# Nanobody recognition of a MerR family regulator

The target is a MerR family transcriptional regulator from Gammaproteobacteria.

Target sequence: MAVTGMIFDETAEITVVELCAACSVDQQMIKDLIAEGILELIDNGGEKTRLPYSSVRRTHTVVHLQRDLGVNLAGAALALELLERIEHLRARLRQR

Starting nanobody, numbered sequentially rather than by an antibody scheme: QVQLQESGGGLVQAGGSLRLSCTTSGLTSIHYALSWFRQAPGEEREFVGAILPVGDRTDYADSVKGRFTISRDNAKNTFYLQMNSLKTEDTAVYYCAAIRADSRFTADRVDYWGQGTQVTVSS

Folding the sequences together gives this model.
């Protein structure tokens, strides 16, 4: 159990309430992102519903796209997927 | 440009206390956990503890649990490592670090390092 990274060796988690506060969105927005497949729950615990911490980056990006560029949610979902693909490819190029 | 600057290192007697500070700039705070690592001579850098950017959850290496506490003052863009009940084996260069909060918290995943501050615990 005592390994480098301890609890932080695994993906950190965040509650829906914390995510809403961090990204300045309401819980309905989080429900919409889940329905669109942008976010995925770890468990459905009511007020203690938890998500992977990567949800912060994904939510922040989608909100940014919607508010600044006026894309609809489906468009933001596509843009997010493409942006993440680009970052993945760039990371592979840096390794070479 | 991201910068991390440690301060507060020095010489302290065993059983004593010391508080390290790390001032951050240029960092998008909701995406990065802030962490402390240390490196004793001849050793690899080892994780000491971290604080998540949202929810202020902390975790610590077993060797320092109960003795070290991480806290944060967002108004000053500064986070702290309070070290109590220091032992000679705590002697090391201490580094603050920024790691994406959605990754594993190992030294090879650190995106930004501070320059390090020496802590020496004498008996």
């Amino acid at each position: 159990m005592a390994v480098t990274g301890m609890i932080f060796d695994e993906t950190a988690e965040i509650t829906v309430v914390e995510l809403c506060a961090a990204c300045s969105v309401d819980q309905q927005m989080i429900k919409d992102l889940i329905a669109e497949g942008i976010l995925e729950l770890i468990d459905n615990g009511g007020e203690k519903t938890r998500l992977p911490y990567s949800s912060v980056r994904r939510t922040h990006t989608v909100v940014h796209l919607q508010r600044d560029l006026g894309v609809n949610l489906a468009g933001a979902a596509l843009a997010l997927e493409l942006l993440e693909r680009i970052e993945h490819l760039r990371a592979r190029l840096r390794q070479r | 440009q991201v910068q991390l600057q440690e301060s507060g290192g020095g010489l302290v007697q065993a059983g004593g206390s010391l508080r390290l500070s790390c001032t951050t700039s240029g960092l998008t705070s909701i995406h990065y956990a802030l962490s402390w690592f240390r490196q004793a001579p001849g050793e690899e850098r080892e994780f000491v503890g971290a604080i998540l950017p949202v929810g202020d959850r902390t975790d610590y290496a077993d060797s320092v649990k109960g003795r070290f506490t991480i806290s944060r003052d967002n108004a000053k863009n500064t986070f702290y490592l309070q070290m109590n009940s220091l032992k000679t084996e705590d002697t090391a260069v201490y580094y603050c670090a920024a790691i994406r909060a959605d990754s594993r918290f190992t030294a090879d995943r650190v995106d930004y390092w501070g320059q390090g501050t020496q802590v020496t615990v004498s008996s």

All structures and binding effects described here are computed, and none has been measured.

## Step 1. I30R + A101L

Binder I30 in CDR1 rests against target V56 and H60, while A101 in CDR3 meets target Y53. On a first look, the prediction is that I30R + A101L hurts binding. The variant cannot be placed reliably, so its contacts are unknown. A charged arginine may suit the nonpolar target V56 poorly, although the leucine could share the blame.

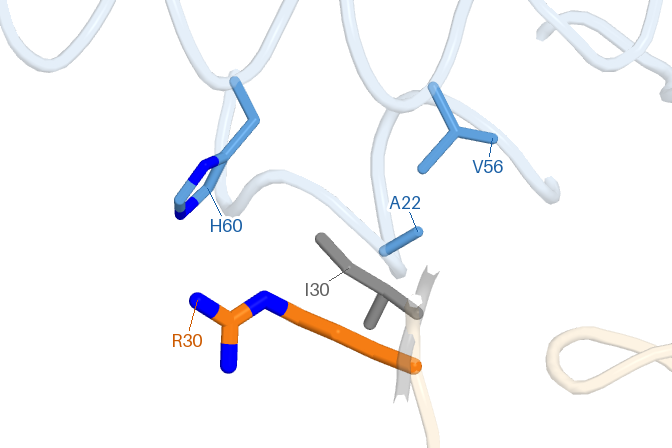
I30R near target A22, V56 and H60, with the old side chain gray, the new one orange and target residues blue. These views use one predicted model apiece and draw its polar contacts as dashes; only those that persist from model to model count as bonds in the text.

## Step 2. V54A + G55Y + R57W

In CDR2, V54 nestles among target I14, E18, A22 and Y53, and G55 grazes target E18. Binder R57 forms a salt bridge with that glutamate and hydrogen-bonds to the target's E13 backbone. The variant is predicted to bind worse than its parent, the best design so far. No dependable structure emerges, but alanine offers less packing surface and tryptophan cannot supply the salt bridge.

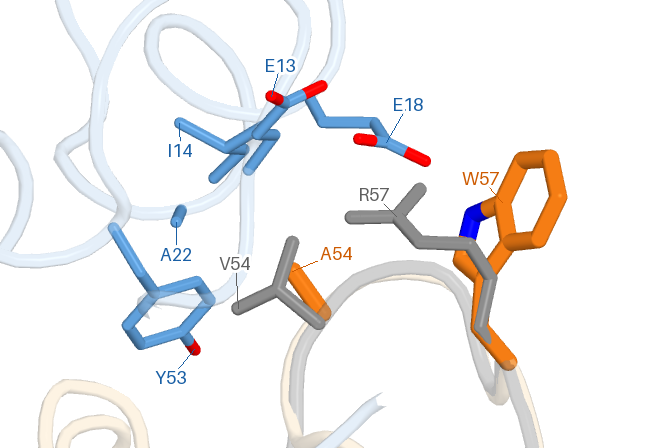
R57W and V54A laid onto the parent's pose, with target E13, I14, E18, A22 and Y53.

## Step 3. H31P + F105L

H31 in CDR1 lies against target R57 and H60. F105 in CDR3 touches target F8, and their backbones share a hydrogen bond. The computed effect on binding is unfavorable. The new arrangement is uncertain, though proline may distort CDR1, or leucine may replace an aromatic contact poorly.

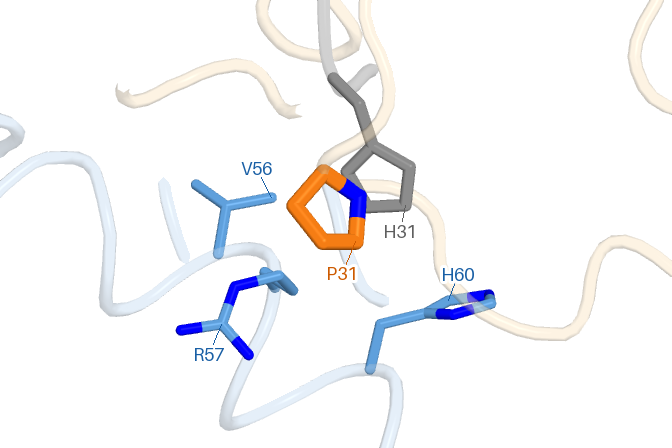
H31P beside target V56, R57 and H60.

## Step 4. P53I + T106Q

P53 in CDR2 contacts target Y53, while T106 in CDR3 only brushes target T4. Against the parent, P53I + T106Q is modelled as weaker. Its contacts are unresolved. Removing proline may loosen the loop that presents the neighboring V54.

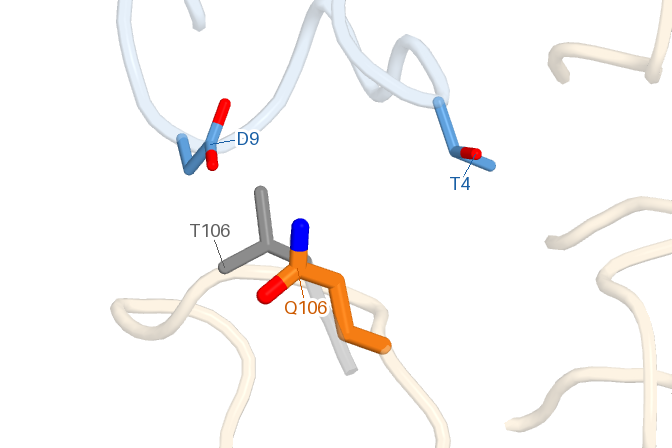
T106Q with target T4 and D9.

## Step 5. D59Q + D102H

D59 in CDR2 touches target I7 and F8 and hydrogen-bonds to the backbone of I7. D102 in CDR3 meets target S54 and forms a salt bridge with target R57. Here the substitutions lower predicted binding. Removing both carboxylates could disturb these polar links, but there is no trustworthy geometry to confirm it.

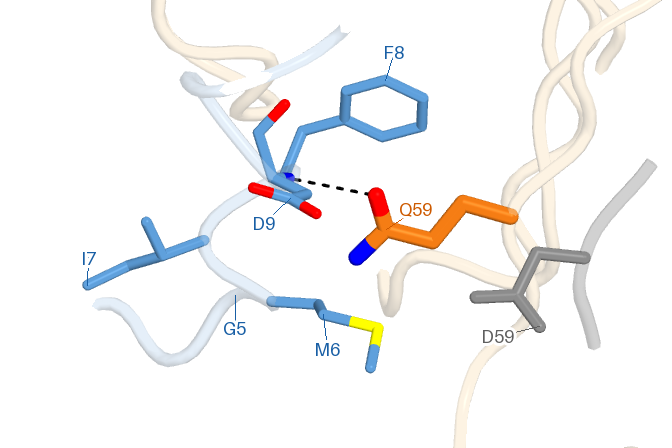
D59Q alongside target G5 through D9.

## Step 6. I30Q + S103I

Binder I30 leans on target V56 and H60, and S103 in CDR3 scarcely reaches target F8. In the calculation, this pair seems to hurt binding. No clear binding mode results. Glutamine, like arginine earlier, may be a poor substitute for a compact hydrophobic group, although S103I could also contribute.

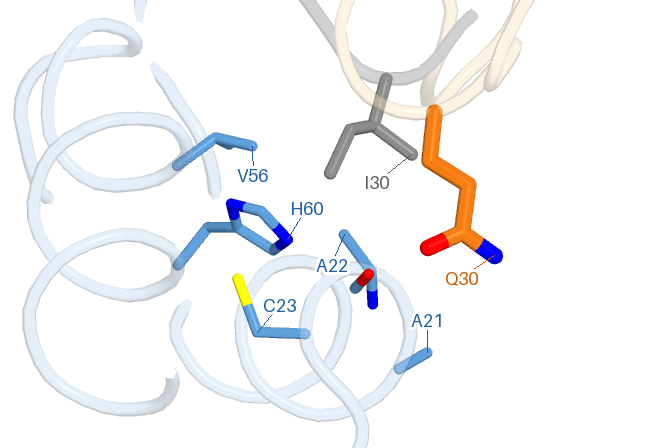
I30Q near target A21, A22, C23, V56 and H60.

## Step 7. V54L + D59A + A101I

Binder V54 sits among target I14, E18, A22 and Y53, binder D59 engages target I7 and F8, and binder A101 touches target Y53. The variant is expected to bind about as well as the parent and is not carried forward.

The nanobody shifts. Its L54 keeps a backbone hydrogen bond to target Y53 but trades target I14 and E18 for V56. Binder A59 retains only packing against target I7, while I101 reaches target F8 and S54 and makes a backbone hydrogen bond to target R57. Elsewhere, binder D56 and Y112 gain hydrogen bonds as H31 and D102 lose packing. Gains and losses plausibly cancel.

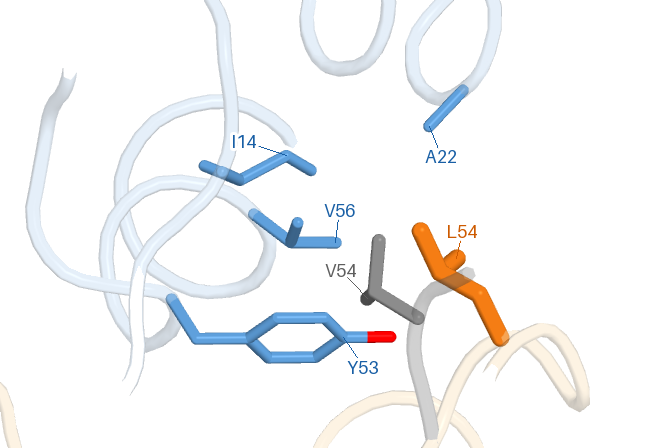
V54L with target I14, A22, Y53 and V56, the old binder laid onto the new pose.

## Step 8. L52F + A101I

L52 in CDR2 abuts target F8, and binder A101 abuts target Y53. The predicted effect of enlarging both is unfavorable, and the complex is poorly defined. Since I101 is tolerated in step 7, crowding by phenylalanine is a reasonable suspicion, though the accompanying substitutions differ.

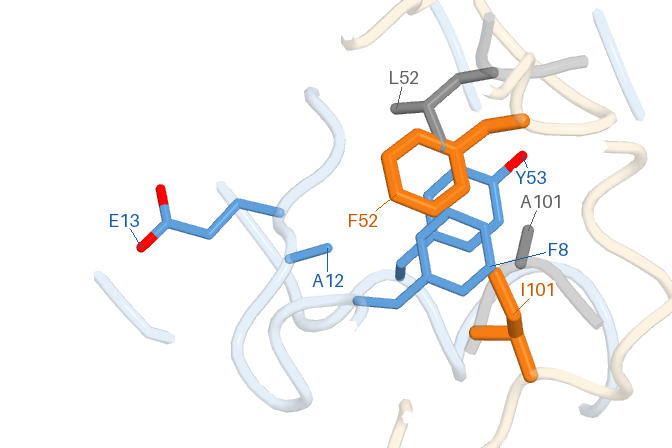
L52F and A101I with target F8, A12, E13 and Y53.

## Step 9. P53N + T106N

Binder P53 rests on target Y53, and binder T106 lightly touches target T4. Compared with the parent, predicted binding is weaker, with no reliable placement. As in step 4, losing proline's rigidity may matter, but both steps also alter position 106.

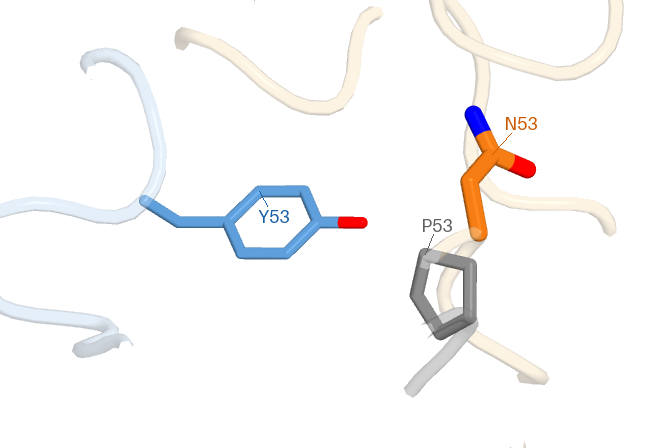
P53N next to target Y53.

## Step 10. I30W + T58V

Binder I30 contacts target V56 and H60, while T58 in CDR2 skims target F8. Here I30W + T58V lowers computed binding. The new contacts cannot be assigned. Tryptophan may be too bulky for this site, though the contribution of T58V is unknown.

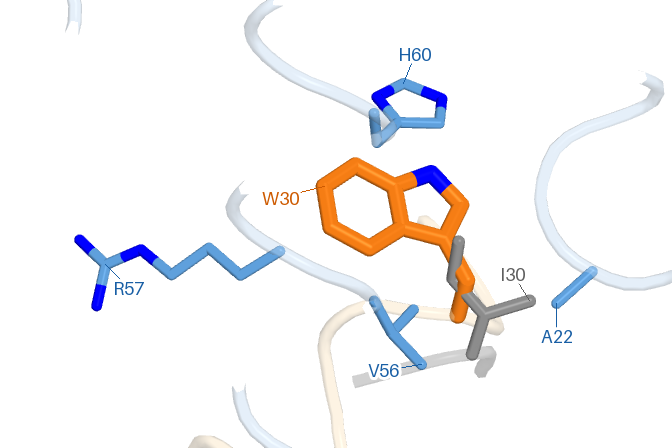
I30W among target A22, V56, R57 and H60.

## Step 11. R57T + R104E

Binder R57 links to target E18 and the E13 backbone, and R104 in CDR3 lies against target D9. The modelling suggests that replacing both hurts binding, and it yields no convincing complex. Threonine lacks arginine's reach and charge, and glutamate could be repelled by target D9.

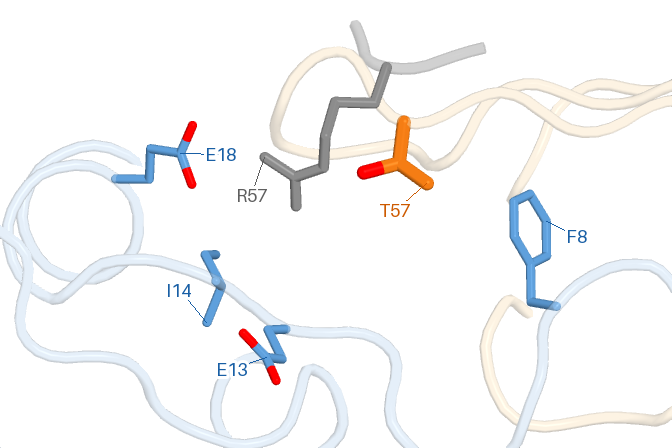
R57T with target F8, E13, I14 and E18.

## Step 12. H31T + A33I

In CDR1, H31 touches target R57 and H60, whereas A33 has no consistent partner. The variant is predicted to bind better and replaces the starting design as the parent.

Binder T31 keeps both neighbors, and I33 just reaches target F8. The nanobody shifts, bringing its T28, R45 and V54 against target H60, M1 and V56, respectively. Binder I30 leaves target H60, P53 leaves target Y53, and D59 loses its hydrogen bond to target I7. Contacts at the substituted sites explain little, so the benefit may lie in the repositioning.

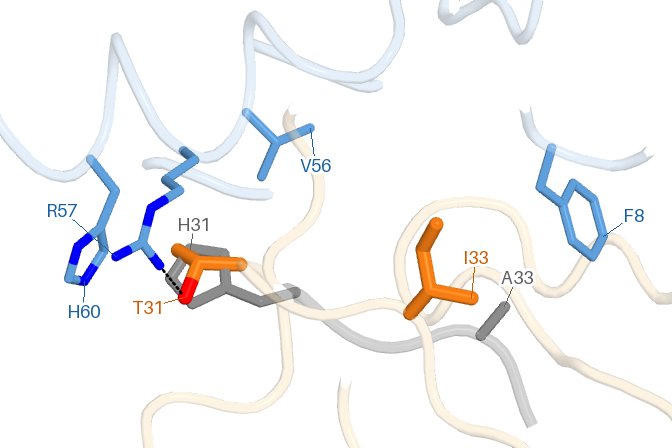
H31T and A33I with target F8, V56, R57 and H60.

## Step 13. V54P + A107L

Binder V54 now contacts target I14, A22, Y53 and V56, with a backbone hydrogen bond to the tyrosine. A107 in CDR3 meets target V3. The predicted effect is strongly unfavorable, and no credible pose remains. Proline lacks an amide hydrogen and constrains the backbone, so it could spoil both the bond and the packing. The larger leucine might also crowd target V3.

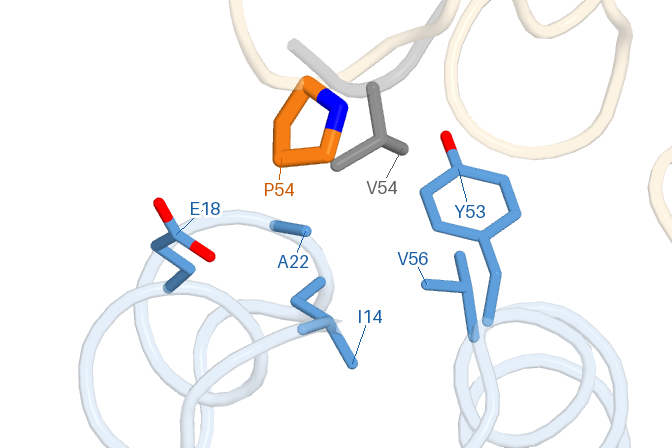
V54P among target I14, E18, A22, Y53 and V56.

## Step 14. T31Y + A101P

Binder T31 lies against target R57 and H60, and binder A101 against target Y53. Relative to the parent, T31Y + A101P is computed to be stronger, and both substitutions are kept.

Binder Y31 spans target V56, R57 and H60 and hydrogen-bonds to the histidine, while P101 covers target Y53 and S54. Binder I30 gains a backbone hydrogen bond to target Y53, and binder L52 and Y112 add packing as T28 and R100 lose some. Tyrosine's broad ring and hydroxyl probably suit this partly polar patch, and proline may steady CDR3, but their shares cannot be separated.

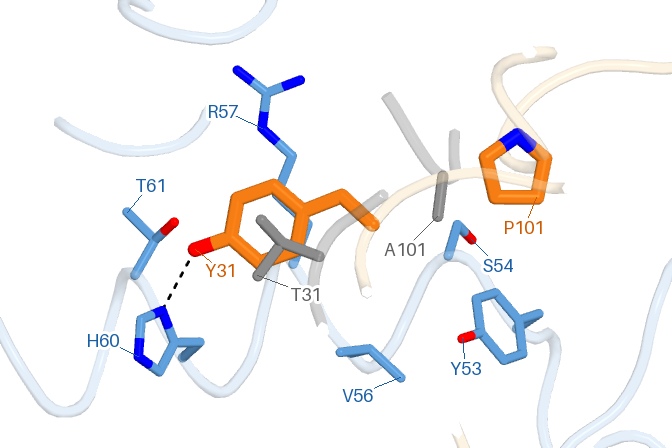
T31Y and A101P with target Y53, S54, V56, R57, H60 and T61.

## Step 15. G55V + S103G

Binder G55 grazes target E18, and binder S103 has no lasting contact. Here the pair lowers predicted binding. The new V55 touches target I14 and E18, the very partners that binder V54 loses, and G103 brushes target T11. Binder P53 regains target Y53, but I30 leaves target V56. The added valine appears to displace its neighbor rather than extend the interface.

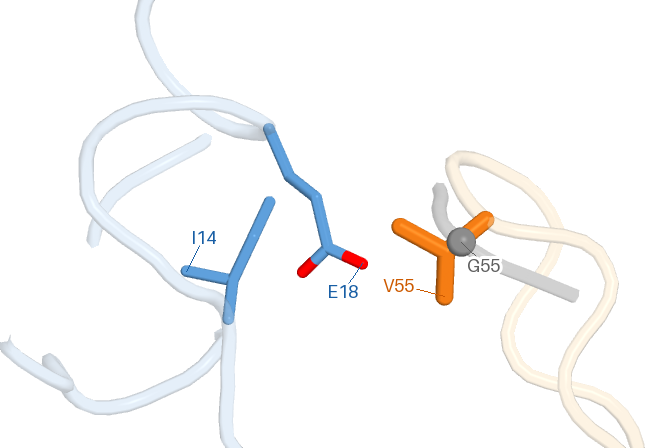
G55V beside target I14 and E18.

## Step 16. I99V + D102S + T106S

In CDR3, D102 now only skims target S54, while I99 and T106 lack regular partners. By prediction, the trio seems to help binding, and the variant becomes the parent.

Binder V99 and framework F37 both come against target I7, and binder S102 makes a backbone hydrogen bond to target S54. Binder S106 still has no steady contact, and Y112 loses target R94. Smaller side chains may let the loop settle closer, though no single substitution can be credited.

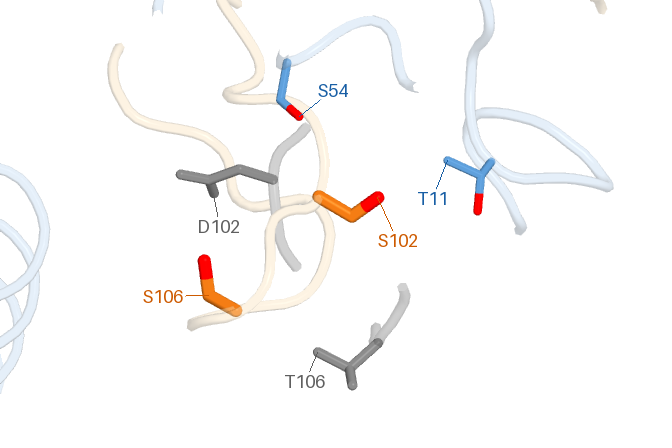
D102S and T106S with target T11 and S54.

## Step 17. G55V + S103G + A107T

Binder G55 and S103 lightly touch target E18 and S54, respectively, and binder A107 now has no stable partner. The variant is predicted to bind worse, so the parent stays.

Binder V55 meets target E18, G103 still grazes target S54, and T107 reaches target H88. As the pose shifts, binder V54 gains target V56, but framework F37 and F47 release target I7, and F47 also loses target M6. Together with step 15, this suggests that G55V + S103G adds local contact at the expense of established packing.

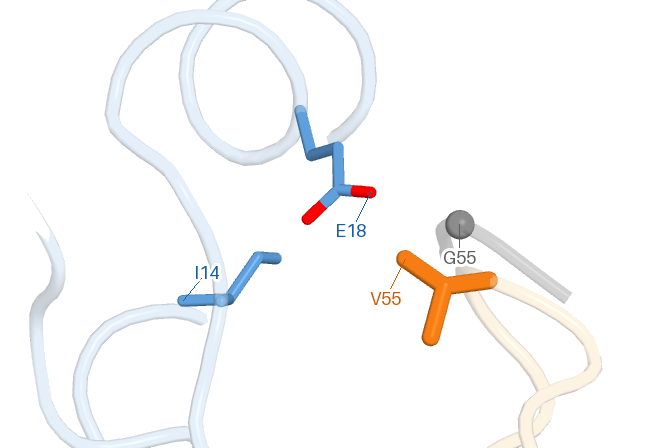
G55V near target I14 and E18.

## The resulting design and the target's preferences

The best design comes from step 16 and carries H31Y + A33I + I99V + A101P + D102S + T106S. It is predicted to bind far better than the start, with moderate confidence in the modelled interface.

Final sequence: QVQLQESGGGLVQAGGSLRLSCTTSGLTSIYYILSWFRQAPGEEREFVGAILPVGDRTDYADSVKGRFTISRDNAKNTFYLQMNSLKTEDTAVYYCAAVRPSSRFSADRVDYWGQGTQVTVSS

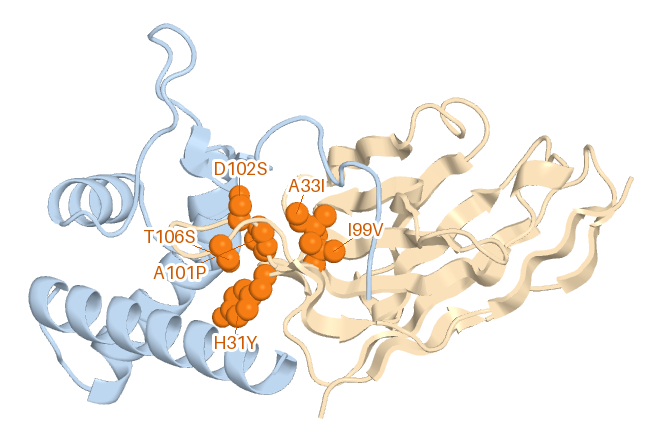
The final complex, with the target pale blue, the binder pale orange and side chains that differ from the start as orange spheres.

The predictions favor a nonpolar bed for the target's N-terminal segment. Binder I33, F37, F47 and V99 surround target I7, while I33, A50 and L52 meet target F8. Framework R45 and F47 add backbone hydrogen bonds to target T4.

Along the target helix from Y53 to H60, they favor a binder with a compact hydrophobic residue at 30, a hydrogen-bonding aromatic at 31, proline at 101 and a small serine at 102. In CDR2, they favor a branched aliphatic side chain at 54, flanked by proline and glycine, and an arginine at 57 to pair with target E18. Binder R100 and R104 form further salt bridges, with target E87 and E81.

The predictions disfavor proline at binder position 54 most strongly. They also weigh against polar or very large residues at 30, added bulk at 52 or 55, and loss of binder P53 or R57. Because every substitution comes in combination with others, each of these preferences remains an inference.